# Antibody Fv variants against a bacterial nucleotidyltransferase

Target, a bacterial nucleotidyltransferase: MERLKQRIALAKKALITLQELENEPESKVRRDASIQRFEYSFEAMWKLAKQYLNEIEGLDIGSPKGVIRACFQVNILTHAQAQQALTMADDRNLISHTYNEFLAEEIYGRIKDYQILMWDWLNQLAKSLDRTQLPPK

Starting Fv, numbered sequentially along each chain (H: marks heavy-chain residues, L: marks light-chain residues, and target residues have no prefix): VH: QITLKESGPTLVKPTQTLTLTCTFSGFSLDNDDIGVSWIRQPPGKALEWLASIYAEDLKFNNPSLKSRLTVTKDTSKNQVVLTMTNMDPVDTATYYCARSDDKYHELEVFDVWGQGTLVTVSS VL: DIQMTQSPSSLSTSVGDRVTITCRASQGIGSSLAWYQQKPGKAPKLLIYAASTLESGVASRFSGSGSGTDFTFTISSLQPEDVATYFCQQIDRSPVTFGQGTKLEIK

A model of the two together, with the target as the first chain:
């Protein structure tokens, strides 16, 4: 319960830092900052979903893609959202293992859509939590 | 070449437990993008999704049958096993295992199927 | 659960004719729909996913269209080997669900 609320707050803070970059002019500095903020926002988001699945659905899942599939199966994400989230997880892995300028430009072109997806994902988890028999205080 | 094949009993009495094995080749369940699913088709009726299993023992059951279904895997043998308890004549169906590849296709779209095995439940 | 209703339940037509089969979802599913062909005594074969994307190796006479709740599967010119039952499947929400099928025969 308290851990889940803490993870919601962490995910919100991370997503806010990513969203704030929309107020900056386009630049390579903004691009690189967006990629870094995407990276830790994704970490916060999938760890939030992992905690939710554990506490609310009784599922113990150790990978981002597994968490995304489970969120589809428990109707937190629609099929379209889950497909996009799996692509997002692939991009996060590419950043960690093979980052370069070409990849940075391609991933940057998708980050706004990923930000919108992660906000929707967080909001769906929060709404589902409110509907359970475990009311937050 | 990707193949799946179902094996197990073809006749089961009411209340007994059905155990079916899906043996596959040409892919691995260690791949995070691959799922193996069980789908059944009662004679003359629609297909019904039963269960799916993925890497890291990630598995999902149809909620309408949730307490009756267990799905497990043995990745080293390329096998997935479905166990269904308390069989009833309404469970008479052809049982299929099928593969999904979520990187190439949409989630839970089944691109390769086994031939199926008819399971009859009668006294 | 999302219910999938196909029409017609059976269809008999001539080689060379255009065949149209419809599938209706009980709620909006976007484009999250697949079509399968099942020949007598055989397993289903994936033909179309994402409502309109042809699976690799599938003949171009097969097509799909639609979004939301109403979907159409078309065979532009029926061939003898197309005798089968055709199923739609929604994948927008778990549990994924299938239509009852349309049995296609040649006159």
């Amino acid at each position: 319960m308290e851990r889940l609320k803490q993870r919601i707050a962490l995910a919100k803070k991370a997503l806010i830092t990513l969203q704030e970059l929309e107020n900056e002019p386009e630049s390579k500095v903004r691009r690189d900052a967006s990629i870094q903020r995407f990276e830790y926002s994704f970490e916060a988001m999938w760890k939030l979903a992992k905690q939710y699945l554990n506490e609310i659905e009784g599922l113990d899942i150790g990978s981002p893609k597994g968490v995304i599939r489970a969120c589809f199966q428990v109707n937190i994400l629609t099929h379209a959202q889950a497909q996009q989230a799996l692509t997002m997880a692939d991009d996060r892995n590419l950043i960690s293992h093979t980052y370069n300028e070409f990849l940075a430009e391609e991933i940057y072109g998708r980050i706004k859509d990923y930000q919108i997806l992660m906000w929707d994902w967080l909001n769906q988890l929060a709404k589902s939590l409110d509907r359970t028999q475990l009311p937050p205080k | 070449q990707i193949t799946l094949k179902e094996s197990g009993p073809t006749l089961v009495k009411p209340t007994q437990t059905l155990t079916l094995t899906c043996t596959f080749s040409g892919f691995s369940l260690d791949n995070d993008d691959i799922g193996v699913s069980w789908i059944r088709q009662p004679p003359g009726k629609a297909l019904e999704w039963l269960a799916s299993i993925y890497a890291e023992d990630l598995k999902f059951n149809n909620p309408s049958l949730k307490s009756r279904l267990t799905v497990t895997k043995d990745t080293s043998k390329n096998q997935v096993v479905l166990t269904m308890t308390n069989m009833d004549p309404v469970d008479t169906a052809t049982y299929y295992c099928a593969r999904s590849d979520d990187k190439y296709h949409e989630l839970e779209v089944f691109d390769v199927w086994g031939q199926g095995t008819l399971v009859t439940v009668s006294s | 659960d999302i219910q999938m209703t196909q029409s017609p339940s059976s269809l008999s037509t001539s080689v060379g004719d255009r065949v149209t089969i419809t599938c209706r979802a009980s709620q909006g599913i976007g484009s999250s729909l697949a079509w399968y062909q099942q020949k007598p005594g055989k397993a289903p074969k994936l033909l179309i996913y994402a409502a309109s994307t042809l699976e690799s190796g599938v003949a171009s006479r097969f097509s799909g269209s639609g979004s939301g709740t109403d979907f159409t599967f078309t065979i532009s010119s029926l061939q003898p080997e197309d005798v089968a039952t055709y199923f739609c499947q929604q994948i927008d929400r778990s549990p994924v669900t299938f239509g009852q099928g349309t049995k296609l025969e040649i006159k």

All structures here are predicted, and every binding outcome is computed from their interfaces rather than measured.

## 1. H:D32H, H:D33G, H:E106P and L:I91R

Predicted effect on affinity, H:D32H with H:D33G, H:E106P and L:I91R: detrimental. In CDR-H1, H:D32 loses its backbone hydrogen bond to target R69, and glycine cannot replace the salt bridges from H:D33 to K65 and R69. H:P106 and L:R91 still pack against target H79, and the arginine adds a hydrogen bond to it.

Removing two acids beside a basic patch is a plausible cause, even with H:E56 now pairing with R69, but no single change is isolated. The starting design remains the running best.

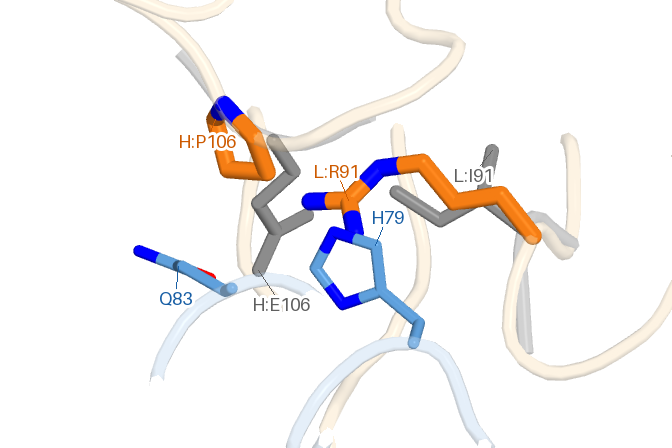
L:I91R and H:E106P beside target H79 and Q83, with old side chains in gray, new ones in orange and target residues in blue. Dashes in these pictures mark polar contacts in a single prediction; the text goes by what most predictions agree on, which may be fewer bonds.

## 2. H:E56S, H:E108H, L:D92N and L:S94F

It would seem that H:E56S, H:E108H, L:D92N and L:S94F together leave predicted affinity lower. Phenylalanine at L:94, in CDR-L3, still lies against Q73 but lacks the serine's hydrogen bonds to Q73 and N75. The shorter H:S56 loses the hydrogen bond to S63. L:N92 keeps the backbone pairing with H79, and H:H108 only grazes F72. The lost polar contacts may account for the decline, and none of the changes is kept.

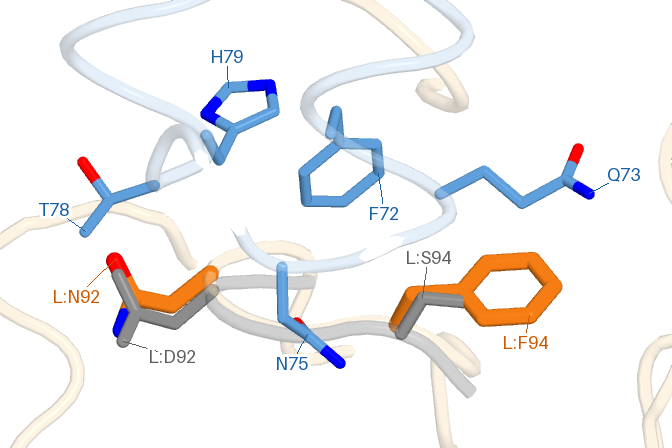
L:S94F and L:D92N with target F72, Q73, N75, T78 and H79.

## 3. H:D33Y, H:L58E, L:S32Y and L:S94M

Re: H:D33Y, H:L58E, L:S32Y and L:S94M on this binder, the prediction is looser binding. H:L58, in CDR-H2, covers I61, G66 and R69, whereas glutamate keeps only I61. H:Y33 gives up the salt bridges to K65 and R69, and L:M94 packs against F72 and Q73 without the serine's hydrogen bonds. L:Y32 trades a hydrogen bond to H79 for one to Q83 and also reaches A80. The new contacts apparently do not repay the losses, so the starting design stays.

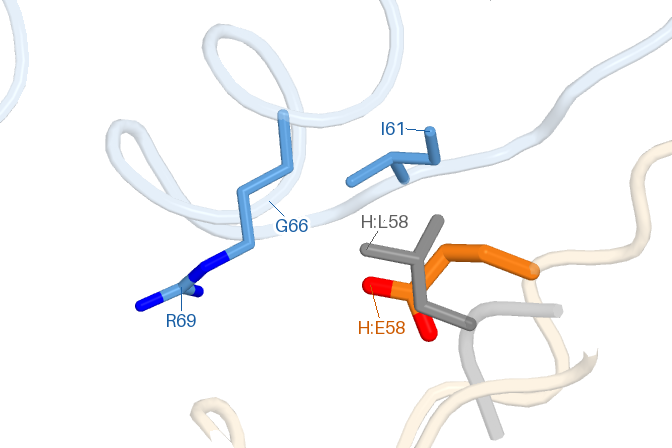
H:L58E with target I61, G66 and R69.

## 4. H:D32E

Expected effect on affinity, H:D32E: beneficial. This CDR-H1 residue keeps its backbone hydrogen bond to R69 and now also rests against K65. The extra methylene probably lets it reach the lysine while keeping a negative charge near the basic patch. Elsewhere, L:S94 gains contact with F72 and H:E56 loses its hydrogen bond to S63. This variant becomes the running best.

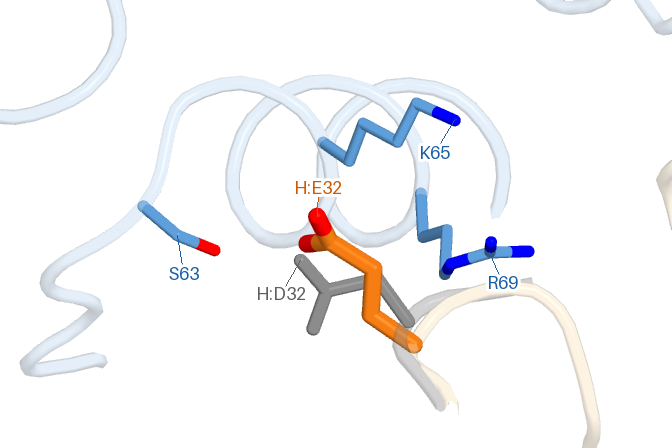
H:D32E with target S63, K65 and R69.

## 5. H:D102E

It would seem that H:D102E leaves modelled affinity lower. In CDR-H3, either acid forms a salt bridge with R69, and glutamate also packs against it. No contact is lost, so the contacts do not explain the result. The running best keeps H:D102.

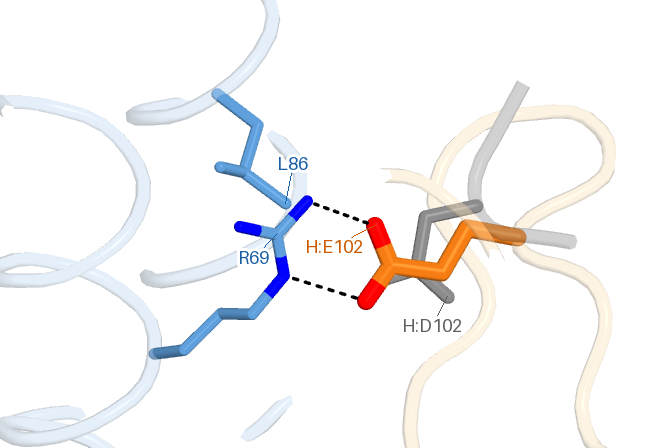
H:D102E with target R69 and L86.

## 6. H:E32D, H:F60Y, H:D102E and L:S94T

With H:E32D, H:F60Y, H:D102E and L:S94T, this binder is predicted to bind far more loosely. It cannot be placed reliably on the target, so its new contacts are unknown. In the running best, these positions engage K65, R69, A70, F72, Q73 and N75. Each change is chemically conservative, but together they touch much of the interface, and the blame cannot be divided. All four are dropped.

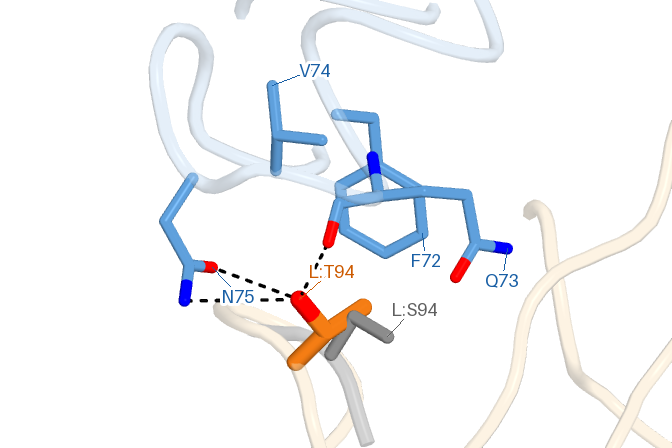
L:S94T with target F72, Q73, V74 and N75.

## 7. L:R93L

Predicted effect on affinity, L:R93L: strongly detrimental. The CDR-L3 arginine only brushes F72, N75 and T78, while leucine packs against N75. These contacts do not account for so large a drop. Arginine may contribute through its charge or by supporting the loop's shape, and it stays in the running best.

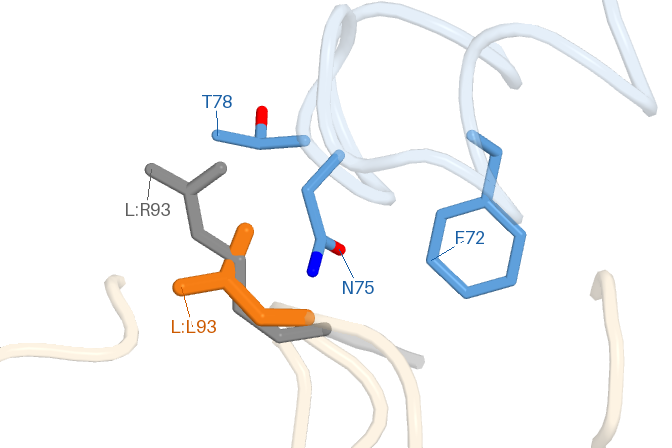
L:R93L with target F72, N75 and T78.

## 8. L:D92T

It would seem that L:D92T leaves computed affinity lower. Both residues make the same backbone-to-backbone hydrogen bond with H79, so the contacts offer no explanation. Threonine branches at its beta carbon, which may be awkward where the CDR-L3 main chain meets the target. L:D92 is retained.

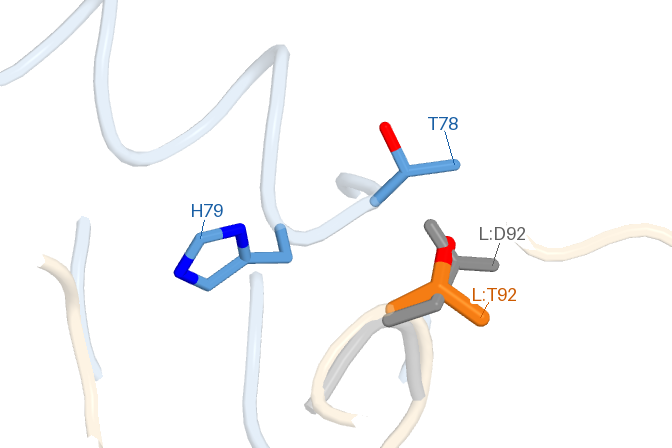
L:D92T with target T78 and H79.

## 9. H:E32Y

Re: H:E32Y on this binder, looser binding is expected. The backbone hydrogen bond to R69 survives, but the packing against K65 goes. H:F60 also loses contact with R69, and L:S94 with F72, while H:E56 regains its bond to S63. A bulky neutral ring probably suits this basic patch less well than an acid does. The running best keeps H:E32.

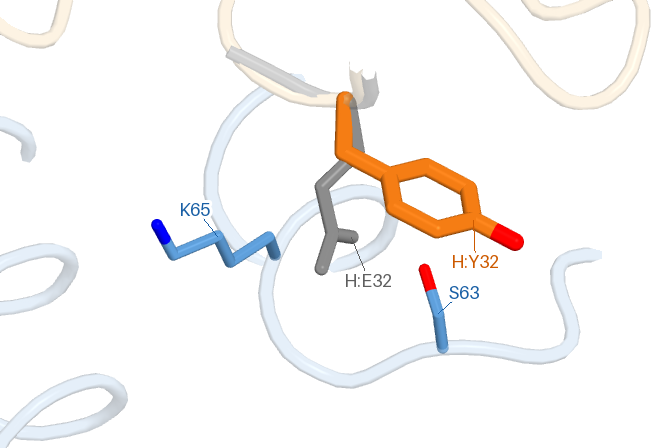
H:E32Y with target S63 and K65.

## 10. H:E108Y

Modelled effect on affinity, H:E108Y: beneficial. Glutamate at this CDR-H3 position hardly reaches F72 and Q73. Tyrosine packs against F72 and forms a hydrogen bond with Q73, although H:L107 gives up its own F72 contact.

An aromatic ring with a polar tip seems well matched to a phenylalanine lying next to a glutamine. H:E108Y joins H:D32E in the running best.

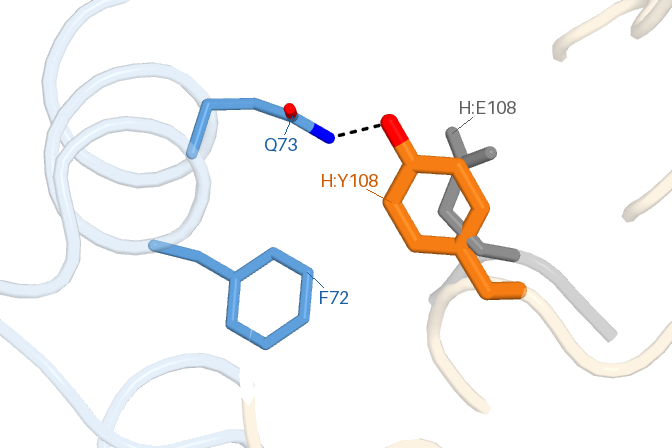
H:E108Y with target F72 and Q73.

## 11. H:D33N, L:S32Y, L:R93S and L:S94G

It would seem that H:D33N, L:S32Y, L:R93S and L:S94G leave predicted affinity much lower. No dependable model of the complex emerges, so only the old contacts can be described. H:D33 forms salt bridges with K65 and R69, and L:S32 hydrogen-bonds to H79. L:R93 by now bonds to the backbone of N75, and L:S94 engages F72, Q73 and N75. Disturbing all these sites at once may leave too little to hold the Fv in place. The running best is unchanged.

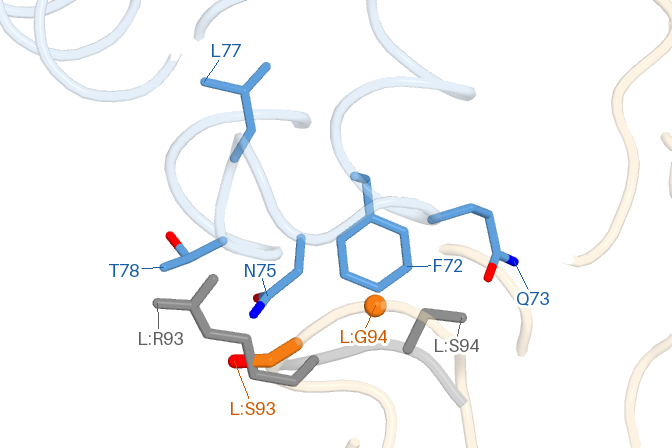
L:S94G and L:R93S with target F72, Q73, N75, L77 and T78.

## 12. L:D92V

With L:D92V, this binder is expected to bind much more loosely. The backbone bond to H79 persists, but L:S32 in CDR-L1 loses both its hydrogen bond and its packing with that histidine, and H:D102 loses contact with L86. Added packing by H:L107, H:Y108 and L:R93 does not compensate. Valine is beta-branched like threonine, which suggests that bulk close to the backbone here unsettles the fit around H79. The change is discarded.

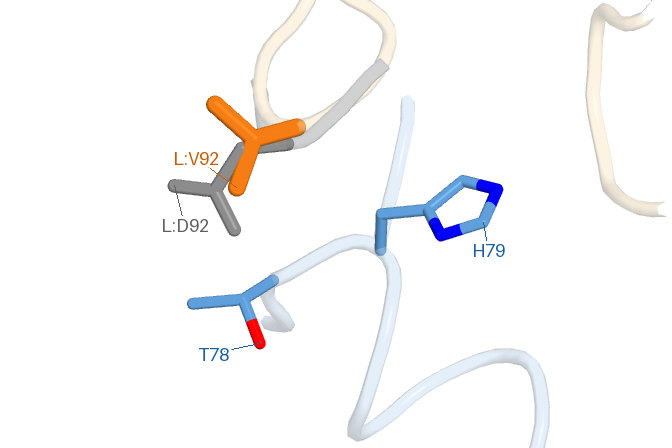
L:D92V with target T78 and H79.

## 13. L:D92Y

Effect on affinity, L:D92Y: little or none expected. Tyrosine keeps the backbone bond to H79 and adds packing against T78, while L:R93 settles against N75. Since a large neutral residue is tolerated, branching is a likelier reason than lost charge for the threonine and valine results. The extra packing brings no clear gain, and the running best keeps L:D92.

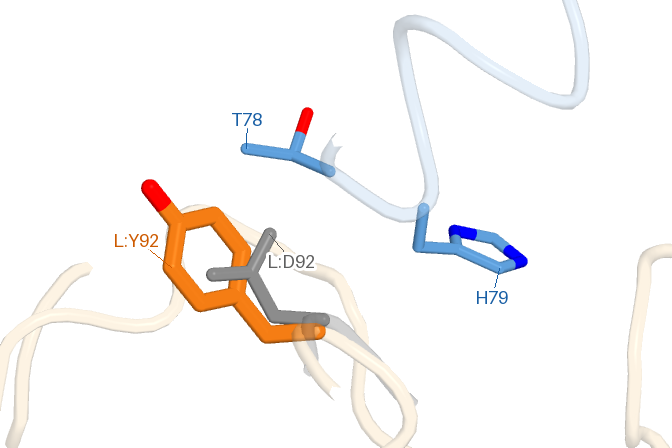
L:D92Y with target T78 and H79.

## 14. H:E32D, H:G35A, H:D102E and H:Y104E

It would seem that H:E32D, H:G35A, H:D102E and H:Y104E together leave predicted affinity higher. The contacts do not show why. H:D32 loses the packing against K65, H:E102 engages R69, Q83 and L86 just as aspartate does, and neither H:35 nor H:104 has a stable target contact before or after.

Single changes in earlier backgrounds favor H:E32 and H:D102, the opposite of this pair. The gain may therefore come from indirect effects of H:A35 or H:E104 on loop shape or charge, or from the combination. All four changes pass into the running best.

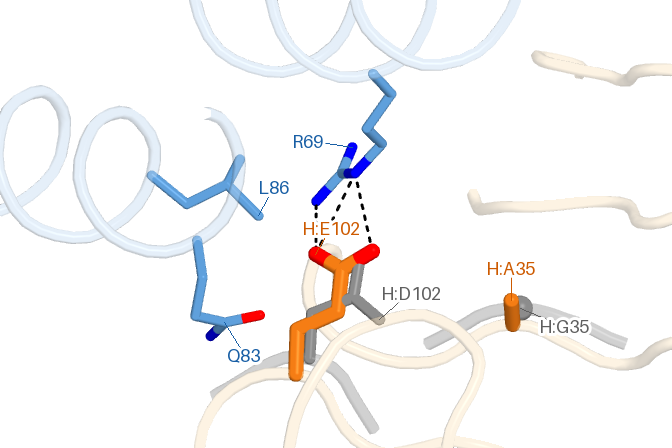
H:D102E and H:G35A with target R69, Q83 and L86.

## 15. H:A35G, H:E102D, H:Y108E and L:E55D

Re: H:A35G, H:E102D, H:Y108E and L:E55D on this binder, modelled binding is looser. H:E108 lacks the tyrosine's packing against F72 and its hydrogen bond to Q73. H:D102 keeps the glutamate's contacts, and H:35 and L:55 still make no lasting ones. Elsewhere, H:D32 gains a salt bridge with K65 and H:L107 loses A82. Losing the tyrosine is a likely contributor, given variant 10, though it is not isolated here. None of these changes is carried forward.

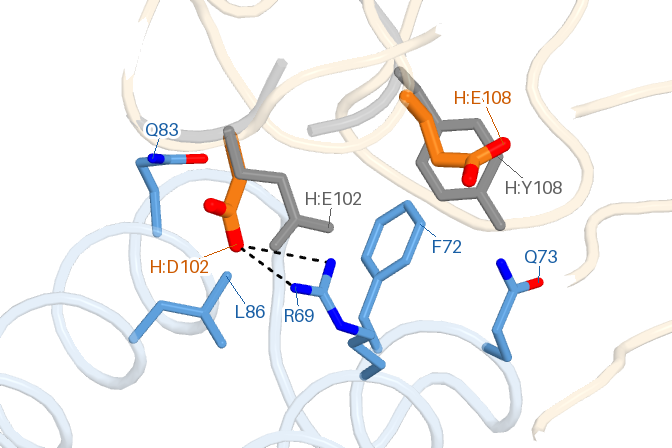
H:E102D and H:Y108E with target R69, F72, Q73, Q83 and L86.

## The best design

Variant 14 is the best overall: VH: QITLKESGPTLVKPTQTLTLTCTFSGFSLDNDDIAVSWIRQPPGKALEWLASIYAEDLKFNNPSLKSRLTVTKDTSKNQVVLTMTNMDPVDTATYYCARSDEKEHELYVFDVWGQGTLVTVSS VL: DIQMTQSPSSLSTSVGDRVTITCRASQGIGSSLAWYQQKPGKAPKLLIYAASTLESGVASRFSGSGSGTDFTFTISSLQPEDVATYFCQQIDRSPVTFGQGTKLEIK

It differs from the start by H:G35A, H:D102E, H:Y104E and H:E108Y. Its interface is modelled with confidence, and its predicted binding is far better than that of the starting design.

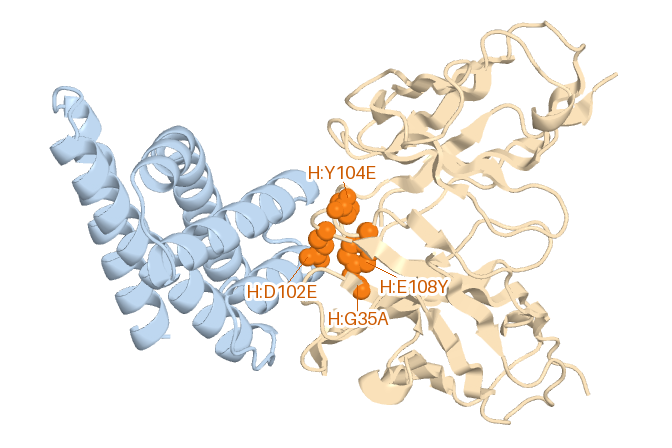
The whole final complex, with the target in pale blue, the binder in pale orange and the side chains that differ from the start as orange spheres.

## What this target wants from a binder

Around target K65 and R69, the predictions favor acids flanked by hydrophobic packing. In the best design, H:D33 pairs with K65 and H:E102 with R69, while H:Y54, H:L58 and H:F60 lie against R69. Aspartate and glutamate both appear in favored designs at H:32 and H:102, and the better length may depend on the other changes.

At F72 and Q73, the predictions favor tyrosine at H:108, alongside the small, hydrogen-bonding L:S94 and arginine at L:93 next to N75. Target H79 is held by L:S32, L:I91, H:E106 and the backbone of L:92, where aspartate or tyrosine serves. Hydrophobic H:L107 covers F72, A82, Q83 and L86, and H:K103 pairs with D90, though neither position is varied.

The predictions argue against beta-branched residues at L:92, leucine at L:93 and tyrosine at H:32. Every variant that replaces H:D33 or L:S94 is also predicted to bind more weakly, although that evidence comes only from combined changes.